# Fitting a minibinder to a hydrolase-like domain

How do you bind a patch made mostly of loops, where aromatic rings and prolines sit among charged side chains and exposed backbone? Covering the nonpolar parts risks leaving polar groups without partners. That is the problem on this KANL3/Tex30 alpha/beta hydrolase-like domain-containing protein from Actinomycetota. All complexes here are models, and all binding outcomes are predictions drawn from them, not measurements.

Target sequence: MIAGVVLFPGAGTSASHQSLIAIETAINSASTKIKVARCDFEYRKAGKSFPDKTPVLIETVRKAITQAAHDWGCKTNQIVIGGRSMGGRMCSMAVANTENELEVAGLVCVCYPLHPPKQPSKLRSEHLPRVTAPTLFISGTRDEFGTVEELTAATLPMNNKKHVWIDGARHDLKNRDVEVGEIIANWIVDL

Starting binder, 90 residues: MKPKEFFKSLSSSQQDYFLEQFMSIQEDGDGGEFKKEFRKLRKKGLSKRKAFKKAFKKLFSELASNEADENILLDFFYEEAKKYDPDFFD

Predicted structure:
Amino acid sequence: MIAGVVLFPGAGTSASHQSLIAIETAINSASTKIKVARCDFEYRKAGKSFPDKTPVLIETVRKAITQAAHDWGCKTNQIVIGGRSMGGRMCSMAVANTENELEVAGLVCVCYPLHPPKQPSKLRSEHLPRVTAPTLFISGTRDEFGTVEELTAATLPMNNKKHVWIDGARHDLKNRDVEVGEIIANWIVDL
Amino acid sequence: MKPKEFFKSLSSSQQDYFLEQFMSIQEDGDGGEFKKEFRKLRKKGLSKRKAFKKAFKKLFSELASNEADENILLDFFYEEAKKYDPDFFD
């Protein structure tokens, strides 16, 4: 039984971004029992423009889910984590850590930033085979951070994943936040 | 317009575009393509600022629709890289 969802924003945005609010709204419409937290990274709380270094971002994810489990009176394996762009990627790295295991109910990656734009050989996928939780990837078919073919290939080793492609959309999923939120909420309630 | 204000005026997708490129430089470290190009340009005599801006532009072409906006973004990233990591230019 899913007890809650913890969401993180992209590098240039905050917990107040419409993409995360749409997910929360859809979850609240689909269930009266699932709690949702939208969390900021430390650099955003400090008013800084540039993200924290990766280890700090990952630690923030771990602390946020641990705190949510405490606040909601549940275990982390009853919590879905995820986010948009950088946020989803940091969550995927947190749950892939074999030395400090973090068991979650699921992982949601919205617009997973597989590689820097125009640098397709610099894949951010080495850790993905170690993610064993049910995982949902939602990306636009015109996303600059990875093509349908590239992300499908990079995630092939993952045994428990689902892809949803938003036709014609780029990295911003412009005007598609409500649609994306509903897809995510439906996936979560069916876990 | 001041560089920070210009960067903040970009859409969330545009900000993600540029910040993810910077994170890529951080993740690559000393052996990465940005550091290799930066050091090559430094050996040719370019200042830290010029070497940074030229290396960044080479890796992340088409940063803006015009040269003025591009220079604003490059200045912003140069100043932020200095703040981000004191050893960034070593």
């Amino acid at each position: 039984m899913i007890a809650g969802v913890v969401l993180f924003p992209g590098a240039g945005t905050s917990a107040s971004h419409q993409s995360l609010i749409a997910i929360e709204t859809a979850i609240n419409s689909a269930s009266t029992k699932i709690k949702v937290a939208r969390c900021d990274f430390e650099y955003r709380k400090a008013g800084k423009s540039f993200p924290d270094k990766t280890p700090v971002l990952i630690e923030t994810v771990r602390k946020a889910i641990t705190q949510a489990a405490h606040d909601w009176g549940c275990k982390t394996n009853q919590i879905v984590i995820g986010g948009r762009s950088m946020g989803g990627r940091m969550c995927s790295m947190a749950v892939a850590n074999t030395e400090n295991e973090l068991e979650v109910a699921g992982l949601v990656c919205v617009c997973y930033p597989l590689h820097p734009p125009k640098q397709p050989s610099k894949l951010r996928s080495e850790h993905l085979p170690r993610v064993t939780a049910p995982t949902l990837f939602i990306s636009g078919t015109r996303d600059e951070f990875g093509t349908v073919e590239e992300l499908t290939a990079a995630t092939l080793p993952m045994n428990n994943k689902k892809h949803v492609w938003i036709d014609g959309a780029r990295h911003d999923l412009k005007n598609r936040d409500v649609e994306v939120g509903e897809i995510i909420a439906n996936w979560i309630v069916d876990l | 317009m001041k560089p920070k204000e210009f960067f903040k005026s970009l859409s969330s997708s545009q900000q993600d575009y540029f910040l993810e490129q910077f994170m890529s430089i951080q993740e690559d470290g000393d052996g990465g393509e940005f550091k290799k190009e930066f050091r090559k340009l430094r050996k040719k005599g370019l200042s830290k600022r010029k070497a940074f801006k030229k290396a960044f532009k080479k890796l992340f072409s088409e940063l803006a629709s015009n040269e003025a906006d591009e220079n604003i973004l490059l200045d912003f990233f140069y100043e932020e890289a200095k703040k981000y990591d004191p050893d960034f230019f070593d």

Helix 2 of the binder makes most of the initial contacts, with help from helix 5. Mutations always refer to the binder. Each variant is built on and compared with the reference, meaning the best design so far.

## L19N/E20Y/E80V

Binder L19 touches target A11 and F50, E20 forms salt bridges with target R89 and R124, and E80 rests against F50. This combination probably impairs binding, according to the prediction.

N19 hydrogen-bonds to the target's A11 and S49 backbone but leaves F50, which V80 still touches. Y20 keeps only a hydrogen bond to R89 in place of the salt bridges. Either loss could be responsible.

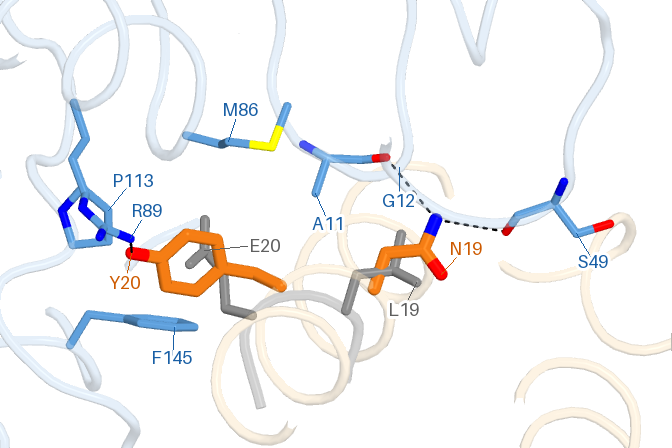
E20Y and L19N near target A11, S49, R89 and F145, with old side chains gray, new ones orange and target residues blue. Here and below, any dashes link polar atoms that lie close in one sampled model; the discussion ignores those that don't recur across predictions.

## Y17R

Binder Y17 lies against target P117. All told, the Y17R variant is predicted to bind more strongly, and it becomes the reference.

R17 keeps P117, adds target F145 and forms a salt bridge with target E144. Arginine likely suits this spot because its long chain covers nonpolar surface while its tip reaches the acid.

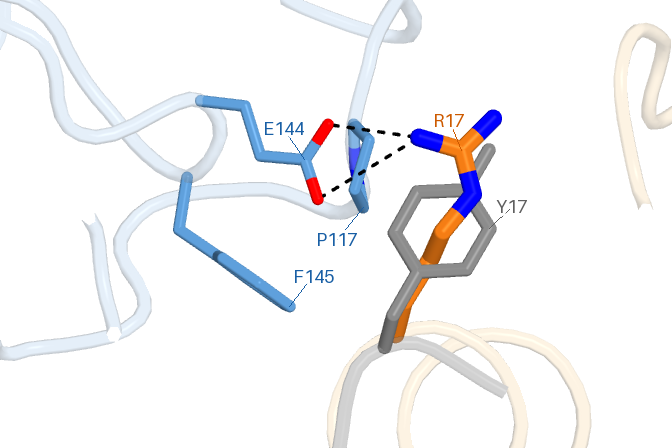
Y17R with target P117, E144 and F145.

## D16E/E20L/Q26R

Binder D16 engages target R84 and the A11 and G12 backbone, E20 pairs with the two arginines, and Q26 grazes target K53. In this variant, the modelled bond with the target is stronger than in the reference, so all three mutations carry forward.

E16 retains only the R84 salt bridge. L20 sits among target M86, P113, F145 and H171, while R26 hydrogen-bonds to the P51 and D52 backbone. Nonpolar burial and the new hydrogen bonds plausibly outweigh the lost polar contacts, though no mutation can take sole credit.

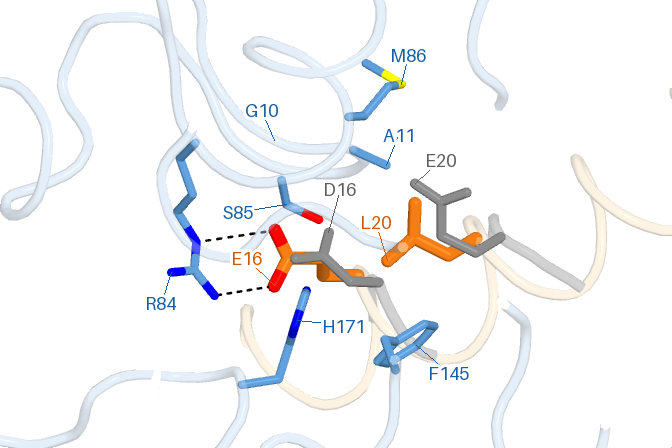
E20L and D16E with target A11, R84, M86, F145 and H171.

## E80Q

Binder E80 leans on target F50. E80Q probably makes no difference to predicted binding, and the reference stays.

Q80 makes the same contact, suggesting that the ring does not need a charged neighbour here.

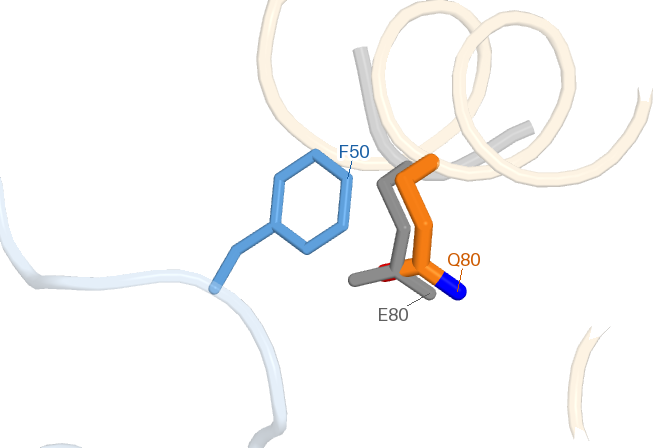
E80Q beside target F50.

## Q15L/L19V/Y84F

Binder Q15 skims target G12, L19 contacts A11, F50 and P51, and Y84 touches target K48. Overall, this variant is expected to bind more weakly.

L15 settles against G12 and V19 keeps leucine's partners, but F84 has no steady contact and binder L20 loses target M86. A looser fit may explain the decline.

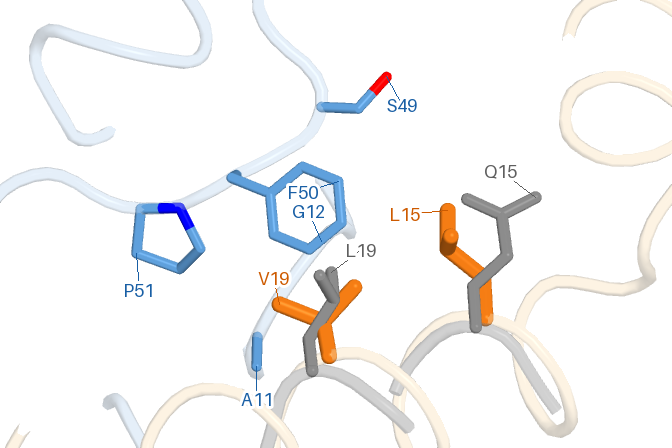
L19V and Q15L with target A11, G12, F50 and P51.

## S12D/F77A/E80Q

Binder S12 only brushes target T13 and H17, while F77 and E80 both contact F50. The computed interaction is stronger than the reference's, and this variant takes over.

D12 sits more closely against T13 and H17. A77 nearly lets go of F50, but binder F18 now reaches it. Since E80Q alone was neutral, the gain probably involves the other mutations.

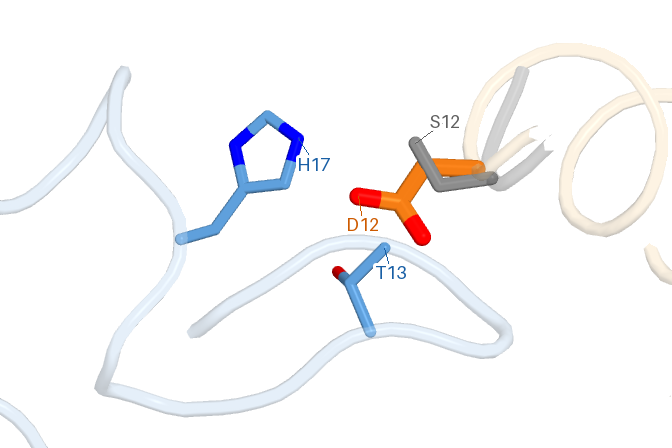
S12D with target T13 and H17.

## S13R

Binder S13 has only a glancing contact with target D172. S13R is predicted to leave binding about the same and is not kept.

R13 touches D172 and forms a salt bridge with target E144. Binder R17 already pairs with that acid, and binder L20 and Q21 each lose a contact, which may cancel any benefit.

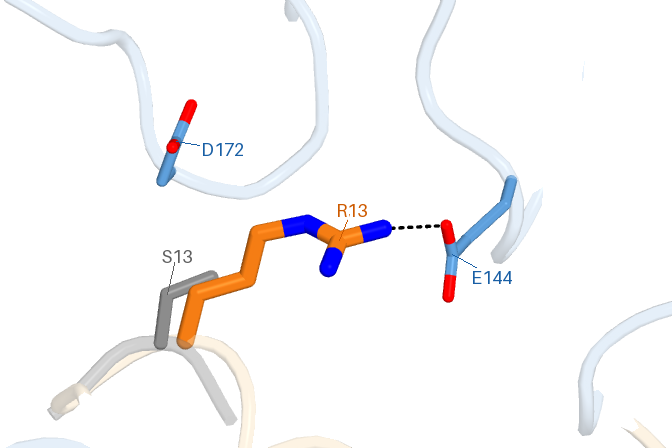
S13R with target E144 and D172.

## F7I/L20N/L59K

Binder F7 touches target S49, L20 contacts P113, F145 and H171, and the L59 backbone hydrogen-bonds to target Q119. All told, this variant binds far more weakly in the prediction.

I7 loses its contact and K59 only grazes Q119. N20 hydrogen-bonds to target R124 but gives up P113 and H171, likely a poor trade on a largely nonpolar patch.

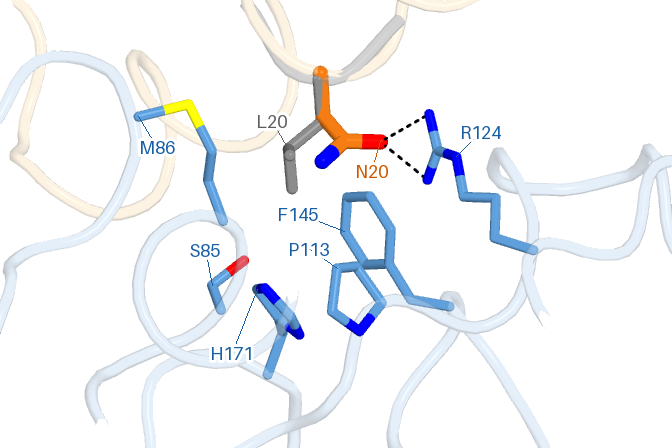
L20N with target P113, R124, F145 and H171.

## E16D/R17E/R26K

Binder E16 pairs with target R84, R17 pairs with E144, and R26 holds the P51 and D52 backbone. Here the modelled bond is much weaker than in the reference.

D16 recovers its backbone hydrogen bonds, but E17 puts a negative charge beside E144 and K26 hardly reaches P51. Repulsion and the loss of arginine's multiple hydrogen-bond donors are plausible causes.

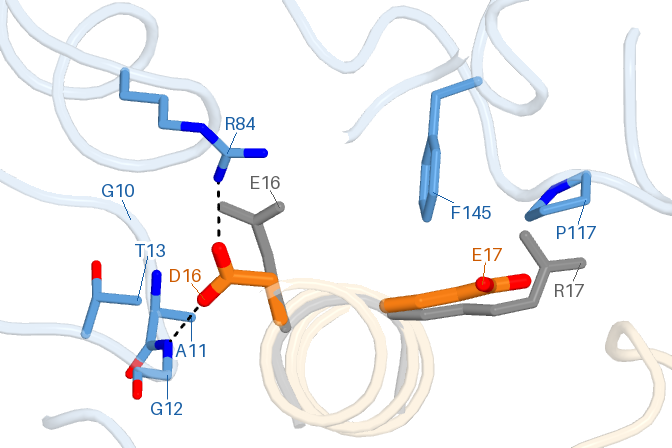
E16D and R17E with target A11, G12, R84, P117 and F145.

## L20F/E27A/A77E

Binder L20 occupies the P113 and F145 patch, and A77 skims F50. E27 forms salt bridges with target R89 and R124 and hydrogen-bonds to T54. These mutations are predicted to impair binding severely.

The model cannot place this binder reliably, so new contacts cannot be read. Removing the E27 carboxylate is one suspect.

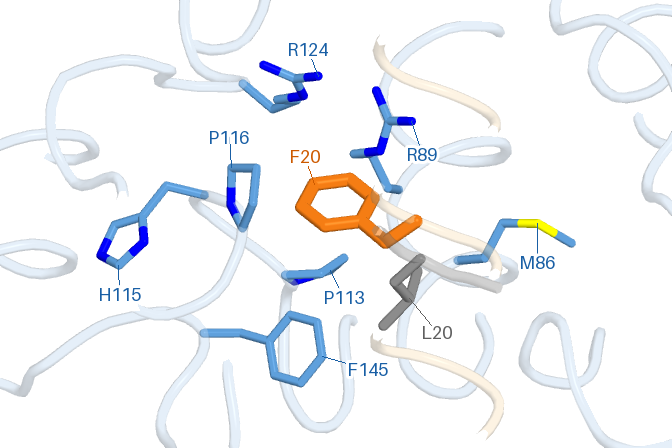
L20F with target R89, P113, R124 and F145.

## L19V/S24D/E27L

Binder L19 contacts target A11, F50 and P51, S24 hydrogen-bonds to R124, and E27 links T54, R89 and R124. On balance, this variant is expected to bind far more weakly.

V19 keeps those contacts and D24 pairs with both arginines, while L27 merely rests against R124. An acid one helical turn away apparently cannot replace E27, at least in this combination.

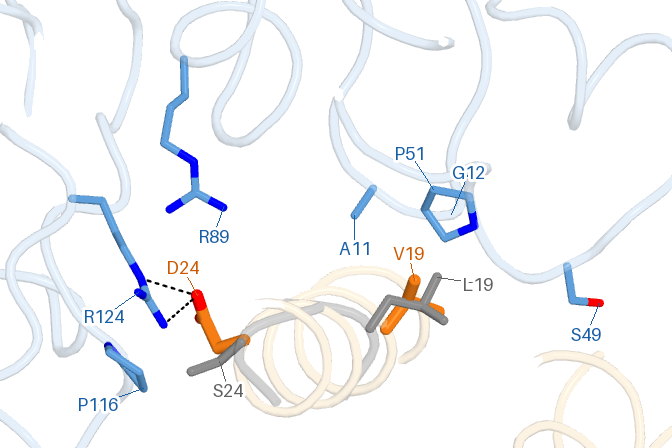
L19V and S24D with target A11, P51, R89 and R124.

## E27G

This mutation changes only binder E27, the partner of target T54, R89 and R124. The predicted interaction is far weaker than the reference's.

G27 makes no steady contact, and binder D28 gains target R89 while losing K122. Glycine may also destabilize the helix, but alanine and leucine favor helices and appear in similarly poor variants. The missing carboxylate is the likelier explanation.

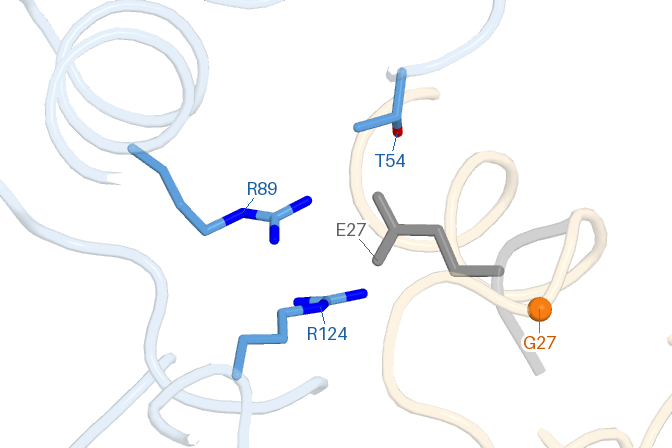
E27G with target T54, R89 and R124.

## S13K/L20R/F76Y

Binder S13 brushes target D172, L20 covers the P113 and F145 patch, and F76 touches S49 and F50. The model says this set probably impairs binding greatly.

K13 reaches D172 but approaches target R170, R20 lands near R89 and R124, and Y76 loses S49. Placing positive charges beside target arginines is a likely cost.

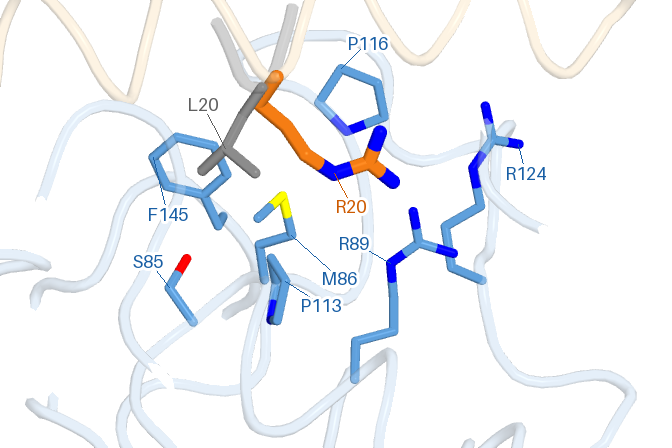
L20R with target R89, P113, R124 and F145.

## R17E/K50E/D85L

Binder R17 contacts target P117, E144 and F145. Binder K50 has no steady partner, and D85 grazes target K53. All told, this variant is computed to bind more weakly.

E17 keeps only F145, and neither E50 nor L85 holds a contact. Losing the E144 salt bridge is the most direct explanation, though several peripheral contacts also disappear.

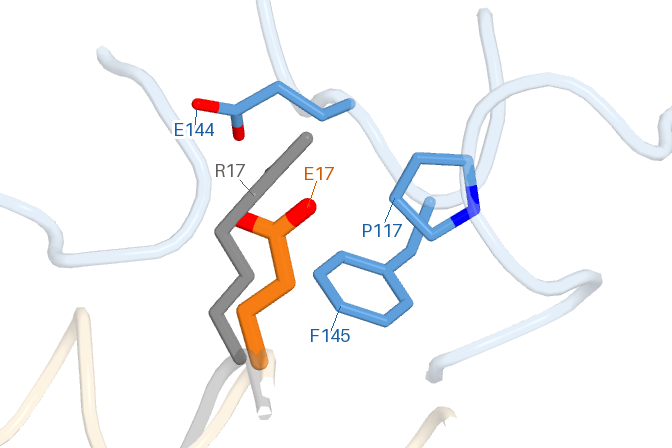
R17E with target P117, E144 and F145.

## R17K/L20E/Q80L

Binder R17 spans target P117, E144 and F145, L20 touches P113, F145 and H171, and Q80 meets F50. In this variant, the modelled bond is much weaker than in the reference.

K17 preserves the salt bridge but loses P117, and L80 stays on F50. E20 pairs with target R124, while binder D28 loses that arginine. Burying an acid may be costly, but the contacts do not clearly account for so large a drop.

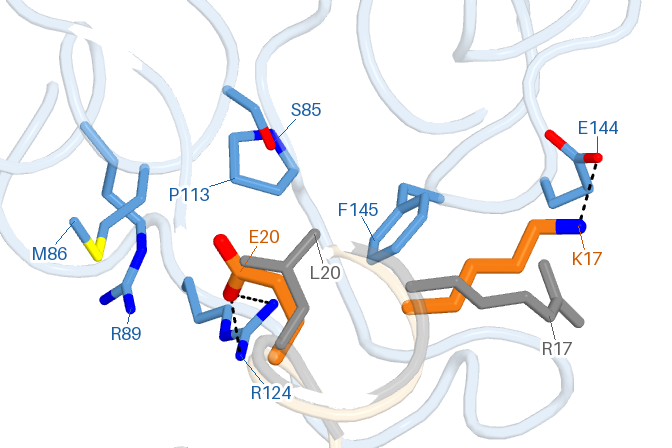
L20E and R17K with target P113, R124, E144 and F145.

## L19K/R26E/L59R

Binder L19 lies against target A11, F50 and P51, R26 binds the P51 and D52 backbone, and L59 bonds to Q119. Together these mutations are predicted to weaken binding sharply.

K19 and R59 gain hydrogen bonds but approach target R44 and K122, respectively. E26, unable to donate hydrogen bonds as arginine does, loses contact. Both repulsion and that loss probably contribute.

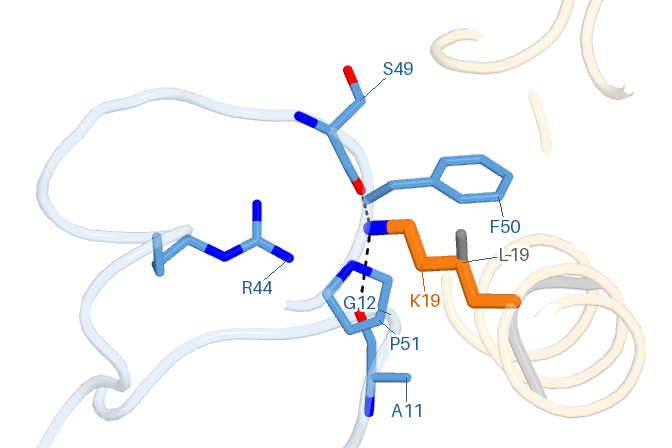
L19K with target A11, R44, S49, F50 and P51.

## L20F/Q21N/R26N

Binder L20 touches target P113, F145 and H171, Q21 touches P117, and R26 holds the P51 and D52 backbone. Overall, this variant is expected to bind far more weakly.

F20 extends toward target H115, P116 and R124, N21 leaves P117, and N26 has no steady partner. Binder D28 also loses its salt bridges. The larger ring may disturb the fit, and the shorter side chains seem to lack reach.

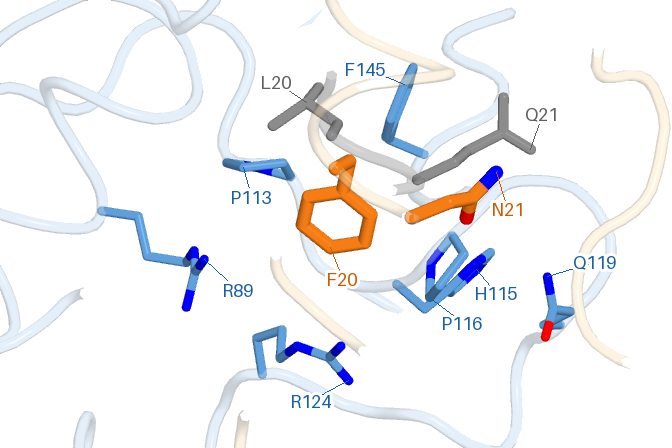
L20F and Q21N with target P113, H115, P116, R124 and F145.

## What this target wants from a binder

The best design is D16E/Y17R/E20L/Q26R plus S12D/F77A/E80Q. Its interface is modelled with confidence, and its predicted binding is far better than the starting binder's.

Final sequence: MKPKEFFKSLSDSQQERFLLQFMSIREDGDGGEFKKEFRKLRKKGLSKRKAFKKAFKKLFSELASNEADENILLDFAYEQAKKYDPDFFD

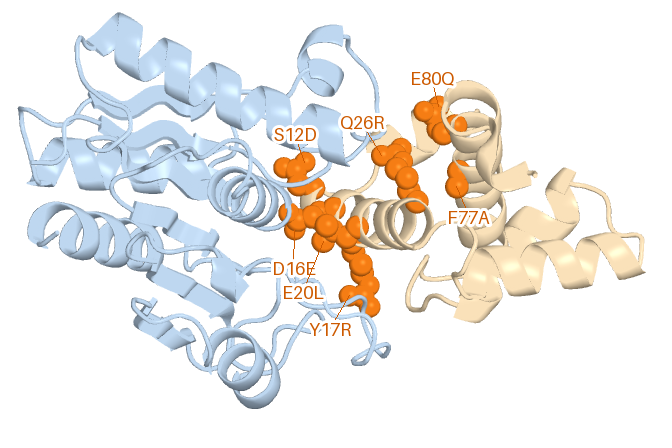
The final complex, with the target pale blue, the binder pale orange and side chains that differ from the start as orange spheres.

The predictions favor a helix 2 that matches each patch separately. The clearest evidence, from single mutations, supports binder R17 against target P117, E144 and F145, and binder E27 against target T54, R89 and R124.

Combined mutations suggest leucine at binder position 20 for the P113 and F145 patch, leucine at 19 beside F50, and arginine at 26 for the exposed backbone. The favored design also keeps acids at binder positions 16 and 28, facing target R84 and the K122 and R124 pair, and surrounds target F50 with binder F18, F22 and F76. Position 80 accepts glutamate or glutamine.

The predictions argue against removing the acid at 27, putting one at 17, placing polar or aromatic side chains at 20, and adding positive charge near the target's basic residues. They give little reason to add a salt bridge that costs existing contacts.